D87 is the odd one out at this site. It is an acid on a helix of the target whose neighbors L86, L90, M93 and I94 are mostly greasy, so a binder has to satisfy a negative charge without giving up the oily surface around it.

The target is a phage gp6-like head-tail connector protein from Enterococcus, possibly a single domain of it. The binder is a minibinder of 91 residues. Every structure and every effect on binding described here is computed, not measured in a laboratory, so whether any of these designs really binds is unknown.

Target sequence: MNKEQANELATKELANFKKRMKIFGKSEDENLENILSASFMRINQLVGPYDANNDLNFIELVFERSRYAYNDSIEYFEGNFQSFILDYSLQNMIMDGD

Starting design: DEEDEDKEIKELIERVTSFFKRMAQNFPGQPNVNRKEFDRILNYLERKLRKSKSPLAKRILKKIDRIRRKTKDEDSIDLREVISFLEKLLD

In the starting model, binder helix 1 lays V16, F19 and M23 along the target's L86, S89, L90 and M93, while N26 reaches L46. The loop after it places F27 against E78, Q82 and I85. On helix 2, I41 meets L90, R40 and Y44 meet I94, and R47 pairs with D98. E37 also sits on this helix, close to D87, and both are acids.

What happens if N32I, on the short strand, is combined with I41V on helix 2?

Prediction: this candidate is expected to be a stronger binder than the starting design. Both substitutions carry forward. The contacts don't explain the gain: I32 grazes the target's Q82 and L86 just as N32 did, and V41 still rests on L90. Since the two arrive together, neither can take the credit.

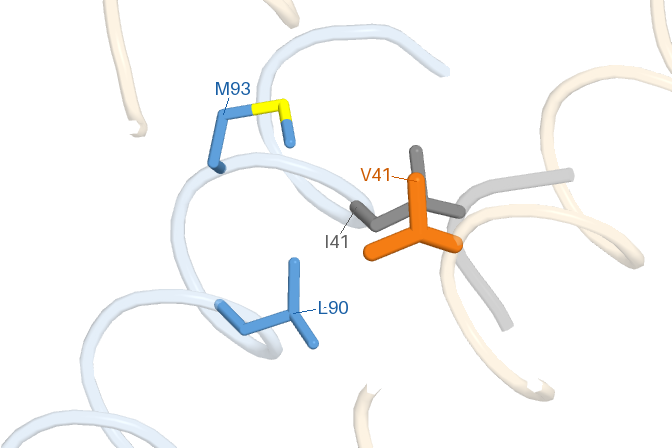
Close-up of I41V near the target's L90 and M93, with the old side chain in gray, the new one in orange and the target's residues in blue. Each close-up shows one of several predicted models, with close polar atoms joined by dashes; the description keeps to bonds found in a majority of the models.

What do F19R and F20I, neighbors on helix 1, do to the working design?

Prediction: binding is much weaker, so neither substitution is kept. F19 covers L86, S89, L90 and M93, whereas R19 holds only M93. I20 does gain contact with L90, where F20 made only a light touch. A likely reason for the loss is that a charged side chain is a poor replacement for an aromatic ring on so greasy a patch.

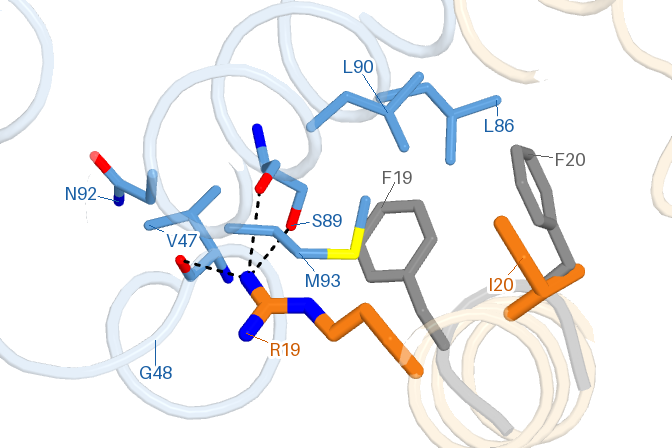
Close-up of F19R and F20I beside the target's L86, S89, L90 and M93.

Can the working design take R15K on helix 1 together with Y44M on helix 2?

Prediction: the pair is deleterious, and the working design stays as it is. The contacts give no clear reason. K15 packs against M93, which R15 hardly reached, and M44 keeps Y44's contact with I94. Elsewhere R40 loses its hold on L90, but that is a side effect that neither substitution can be blamed for alone.

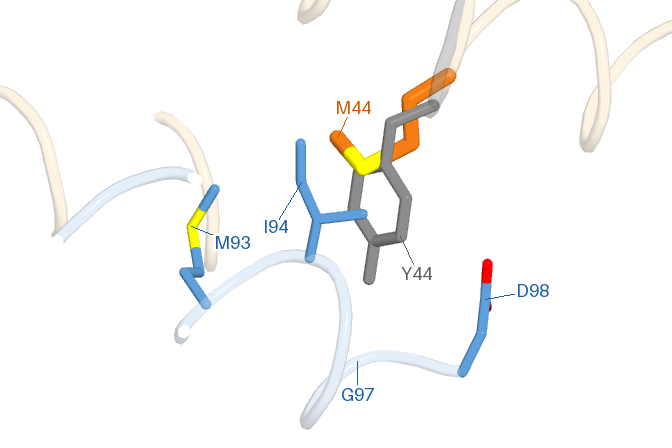
Close-up of Y44M near the target's M93, I94, G97 and D98.

How does the working design respond to three substitutions at once, F19Y on helix 1, F27P in the loop and I32L on the strand?

Prediction: this candidate is far less likely to bind, by the model, and all three are dropped. No trustworthy placement on the target emerges, so there are no new contacts to compare. What is at stake is clear from the old ones, with F19 on L86, S89, L90 and M93, and F27 on E78, Q82 and I85. Proline's rigid backbone may disturb the loop, but the result cannot be pinned on one substitution.

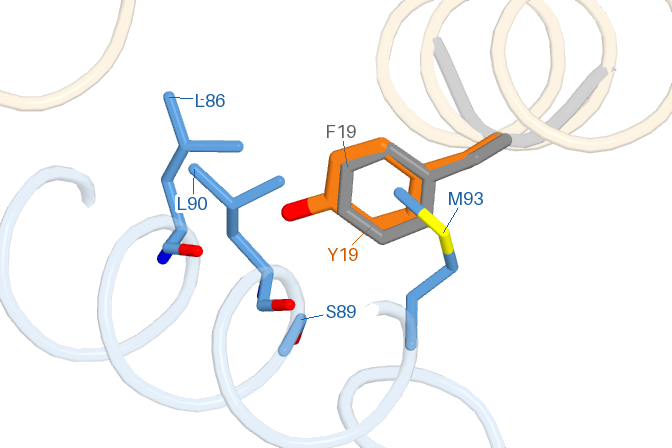
Close-up of F19Y, laid onto the earlier design's pose, with the target's L86, S89, L90 and M93.

What about V16S and F19M, both on helix 1?

Prediction: the candidate is expected to be a much weaker binder, and the working design is unchanged. S16 still touches M93. M19 keeps S89, L90 and M93 but lets go of L86, which F20 picks up instead. The loss of the aromatic ring at position 19 may matter, though serine's polarity next to M93 could contribute as well.

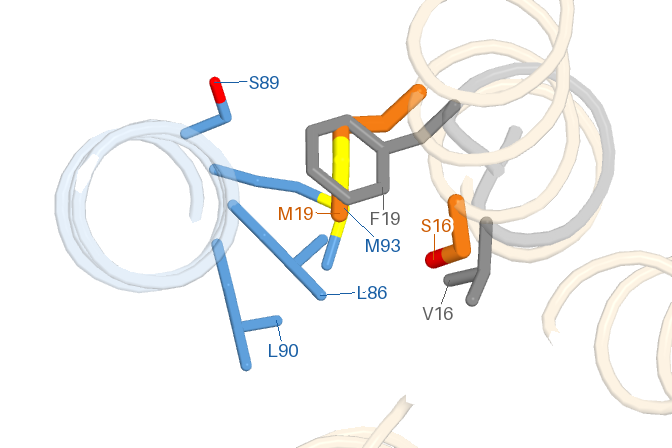
Close-up of F19M and V16S with the target's L86, S89, L90 and M93.

Next come F27L in the loop and R40K on helix 2: what do they do together?

Prediction: binding is stronger, and both substitutions join the working design. L27 keeps I85 but gives up E78 and Q82, while nearby P28 now touches E78. R40 rested on L90 and I94; K40 instead forms a salt bridge with D87. That new pairing of opposite charges is a plausible source of the gain, though F27L is not tested apart from it.

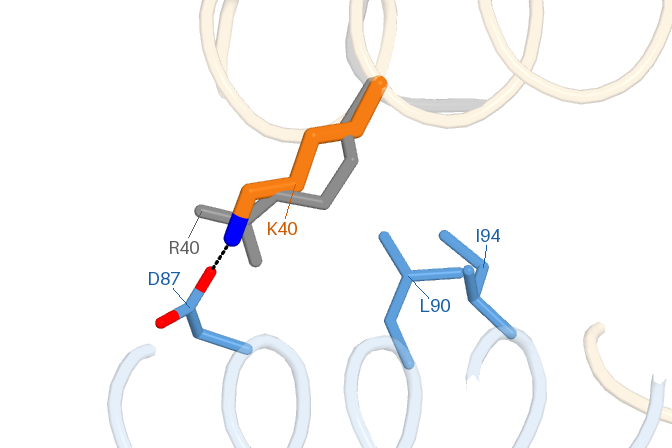
Close-up of R40K near the target's D87, L90 and I94.

Does anything change with E8K and F19H, both on helix 1?

Prediction: yes, for the worse; the pair is deleterious and is not kept. Position 8 has no steady contact with the target before or after. H19 hydrogen-bonds to S89 and still packs on S89 and M93, but it loses L86 and L90. Histidine is more polar than phenylalanine, which may suit those two leucines poorly.

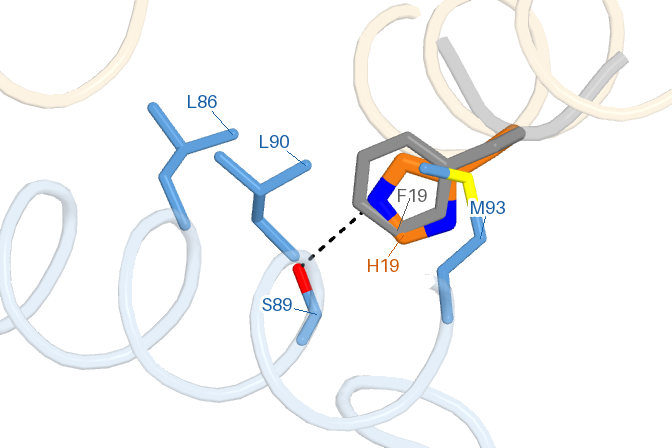
Close-up of F19H with the target's L86, S89, L90 and M93.

How do F19Y and N26L on helix 1 fare alongside E37I on helix 2?

Prediction: this candidate is more likely to bind, by the model, and all three substitutions carry forward. Y19 still packs on S89, L90 and M93, and adds hydrogen bonds to S89 and to the backbone of L86 and L90. L26 covers Q45 as well as L46, and its own backbone keeps a hydrogen bond to R42. I37 packs on S83, L86 and D87. Removing the acid E37 from beside the acidic D87 probably helps, but the three changes cannot be separated.

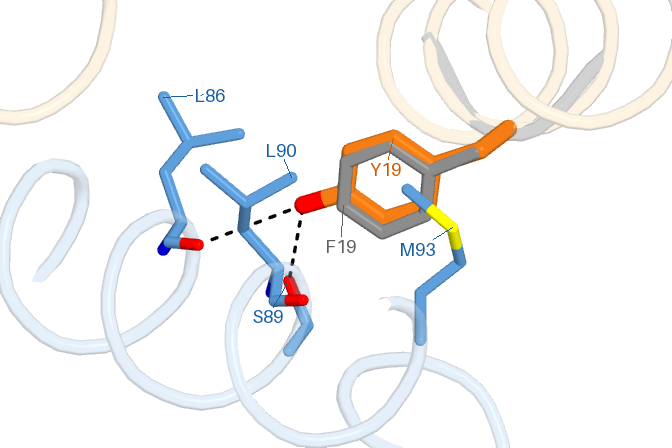
Close-up of F19Y with the target's L86, S89, L90 and M93.

What if two basic residues of helix 1 change, through R15M and R22K?

Prediction: weaker binding, so the working design keeps both arginines. By now R15 packs on M93 and hydrogen-bonds to its backbone; M15 only grazes it. K22 keeps R22's hydrogen bond to the backbone of Q45. Position 15 therefore shows the larger change, and losing a charged side chain there may be part of the cost.

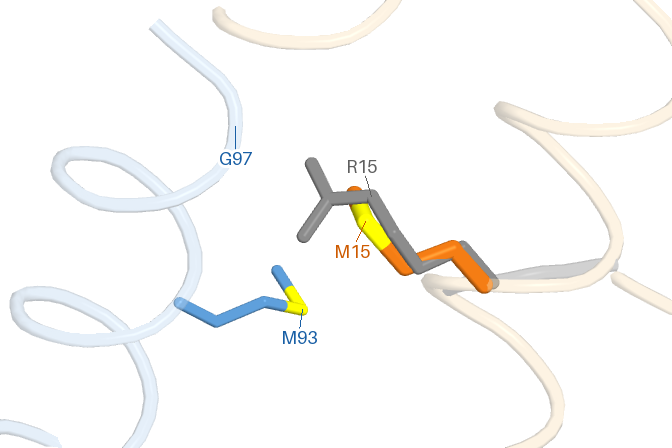
Close-up of R15M near the target's M93 and G97.

What does M23Q, a single substitution on helix 1, do?

Prediction: it is about neutral, and the working design stays as it was. Q23 still packs on L86, as M23 does, and adds a hydrogen bond to the backbone of L46. Meanwhile R15 loses its packing on M93. Keeping the contact with L86 may be why the swap from greasy to polar costs so little.

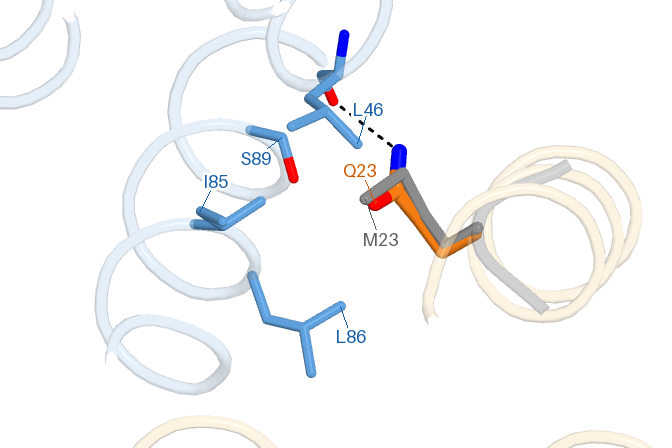
Close-up of M23Q with the target's L46, I85, L86 and S89.

Is there room for F20Y on helix 1 plus V41L on helix 2?

Prediction: the candidate is expected to be a much weaker binder, and neither substitution is kept. Y20 only skims L86 and L90, and L41 packs on L90 just as V41 did. The losses appear at neighbors: R15 lets go of M93, and Y19 drops its hydrogen bond to the backbone of L86. Added bulk at both positions may be pushing helix 1 out of place, but the contacts don't prove it.

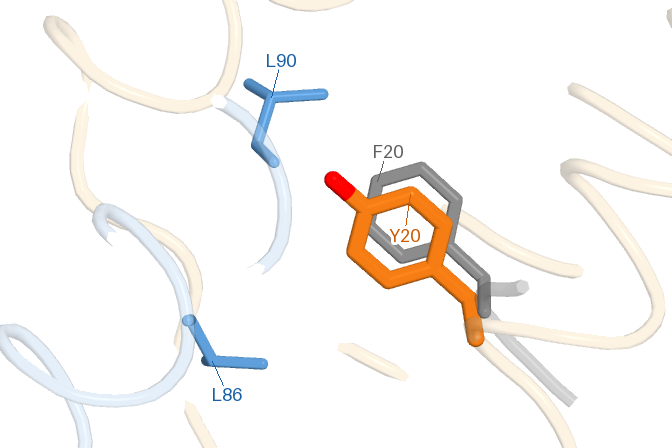
Close-up of F20Y near the target's L86 and L90.

How much does the choice of base matter at position 15, tested by R15K alone?

Prediction: very little; the substitution is about neutral and is not adopted. K15 loses the hydrogen bond to the backbone of M93 but still packs on that residue. Lysine keeps the positive charge and a long side chain, which may be enough here.

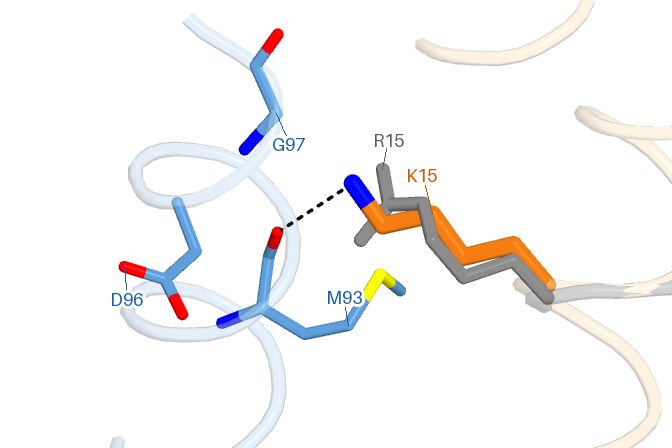
Close-up of R15K with the target's M93, D96 and G97.

What does K40A on helix 2 do by itself?

Prediction: it is strongly deleterious, so K40 stays. The lysine holds a salt bridge with D87 and packs on L90; A40 has neither and merely brushes I94. R15 and Y19 also lose contacts on helix 1. Because this is a single substitution, the loss does belong to position 40, and the missing positive charge opposite D87 is the likeliest reason.

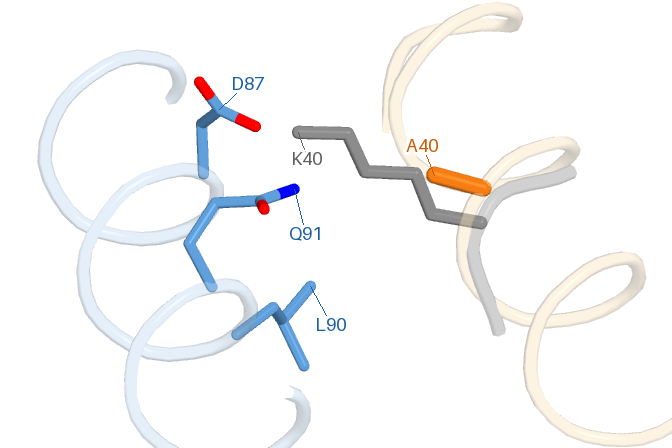
Close-up of K40A near the target's D87, L90 and Q91.

What follows from Y19L on helix 1 and K40V on helix 2?

Prediction: much weaker binding, and the working design is unchanged. L19 packs on S89 and M93 but loses L90 and every hydrogen bond Y19 made. V40 keeps L90 but not the salt bridge with D87, and K36 loses its own salt bridge there too. Giving up polar and charged partners probably hurts, with the blame shared between the two positions.

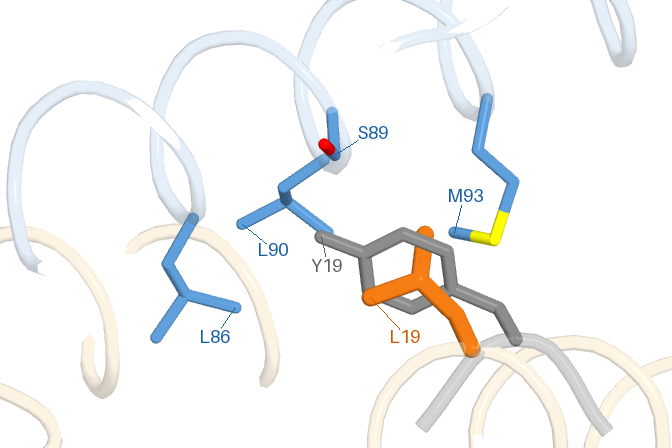
Close-up of Y19L with the target's L86, S89, L90 and M93.

Does position 23 need a side chain at all, as M23G asks?

Prediction: it seems so, because this single substitution makes the candidate far less likely to bind, by the model. M23 is kept. G23 has no steady contact with the target, so the packing on L86 disappears. The absence of any side chain to fill that space is the simplest explanation.

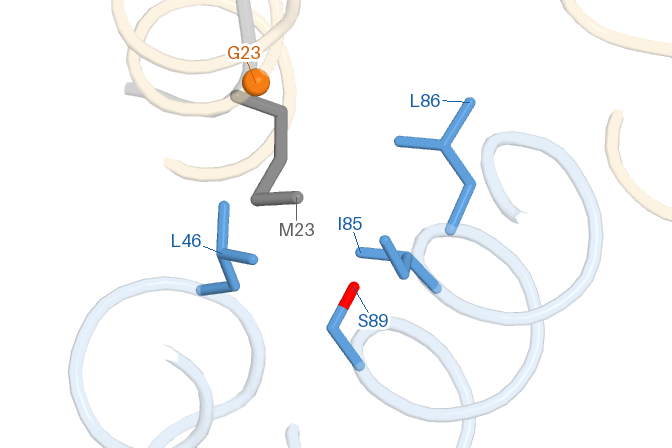
Close-up of M23G with the target's L46, I85, L86 and S89.

And a branched side chain at the same place, M23I, joined by K48L on helix 2?

Prediction: the pair is strongly deleterious, and neither is kept. I23 still packs on L86. K48, by contrast, has a salt bridge with D98, and L48 has no steady contact at all. Losing that charge pairing may explain much of the drop, although M23I is not cleared.

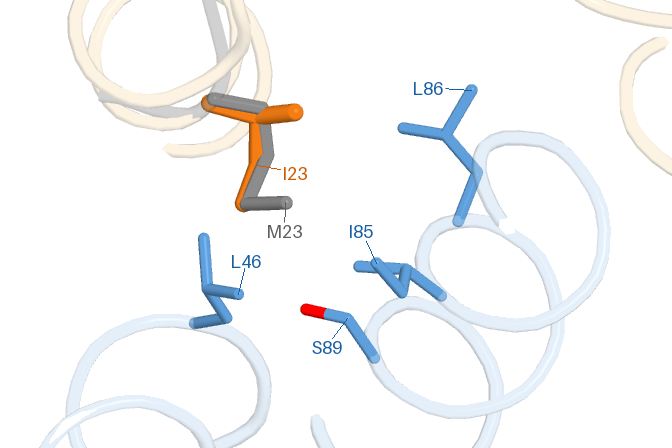
Close-up of M23I with the target's L46, I85, L86 and S89.

What happens when V41 on helix 2 is trimmed further, by V41A alone?

Prediction: the substitution is beneficial, and A41 enters the working design. A41 barely reaches L90, which V41 packed against. In exchange, F20 now packs on L90, and K40 gains a hydrogen bond to Q91. A smaller side chain may simply leave space for its neighbors to settle closer.

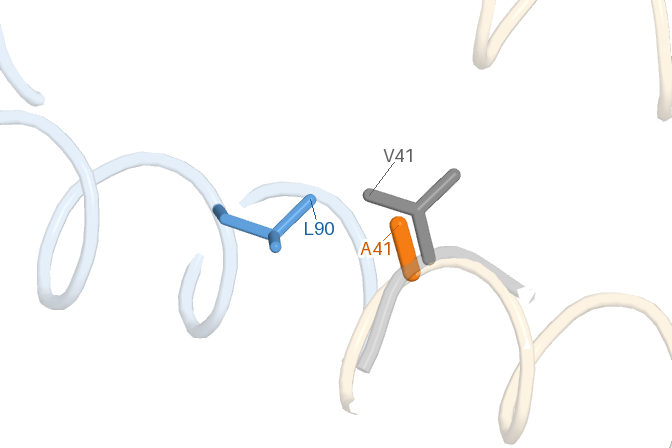
Close-up of V41A beside the target's L90.

Can L26Y at the end of helix 1 and L27Q in the adjoining loop replace the two leucines?

Prediction: the candidate is expected to be a far weaker binder, and both leucines stay. The model finds no reliable placement, so the new contacts cannot be read. The leucines had covered Q45 and L46 from position 26, and I85 and L86 from position 27. Putting polar glutamine where a greasy side chain sat may hurt, but the pair is not separated.

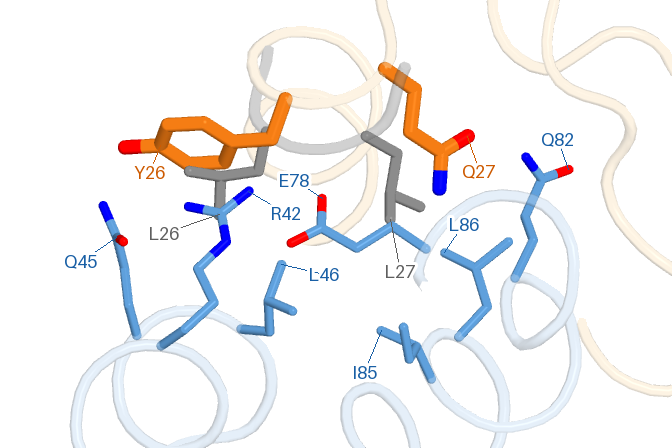
Close-up of L26Y and L27Q, laid onto the earlier design's pose, with the target's Q45, L46, I85 and L86.

How does the working design take Y19V on helix 1 with N34I on the strand?

Prediction: binding is much weaker, and neither substitution is kept. V19 still packs on S89, L90 and M93 but makes none of Y19's hydrogen bonds. Position 34 only grazes S83 either way. The lost hydrogen bonds are the likelier cause, though N34I remains a possible contributor.

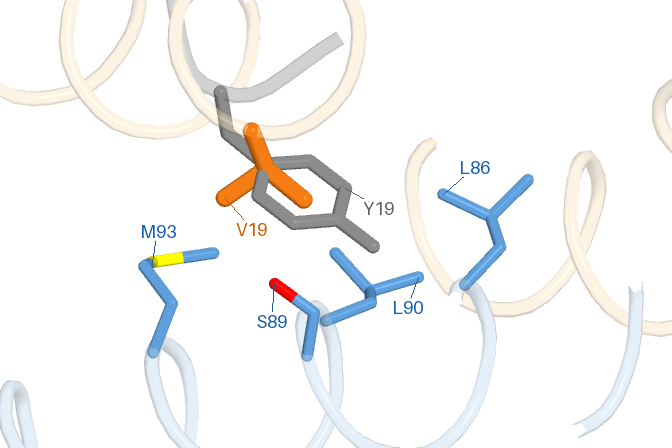
Close-up of Y19V with the target's L86, S89, L90 and M93.

The best design overall is therefore the working design that took in V41A. It differs from the start by F19Y, N26L, F27L, N32I, E37I, R40K and I41A, and its predicted binding is far stronger.

Final design: DEEDEDKEIKELIERVTSYFKRMAQLLPGQPIVNRKIFDKALNYLERKLRKSKSPLAKRILKKIDRIRRKTKDEDSIDLREVISFLEKLLD

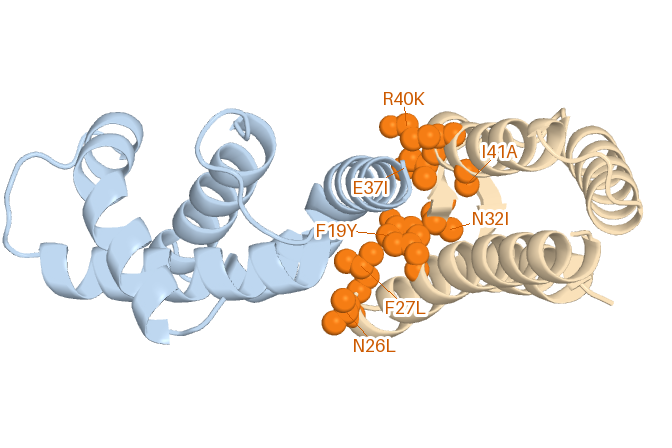
The whole final complex, with the target in pale blue, the binder in pale orange and the side chains that differ from the start shown as orange spheres.

What does this target want from a binder? The predictions favor a greasy surface with charges placed exactly where the target has acids. The clearest lesson is position 40: a lysine that can pair with D87, since alanine alone costs a great deal. Position 41 favors a small side chain, with alanine best so far; leucine did badly there, but only alongside F20Y. Position 23 needs a side chain that reaches L86. Methionine and glutamine serve about equally, glycine does not, and isoleucine is unresolved.

Position 19 seems to want an aromatic ring that can also hydrogen-bond, and tyrosine fits that in the final design. Arginine, methionine, histidine, leucine and valine all came with weaker predictions, yet always beside another substitution, and tyrosine itself failed once in such company. Position 15 accepts arginine or lysine, while methionine looks worse. Leucines at 26 and 27 and isoleucine at 37 suit the greasy parts of the site, though none was tested alone. Bases at 47 and 48 face D98, and losing the one at 48 may be costly.

What the predictions advise against is an acid beside D87, an uncharged residue at position 40 and a bare glycine at position 23. They also carry a caution: a contact that survives a substitution does not guarantee that binding does.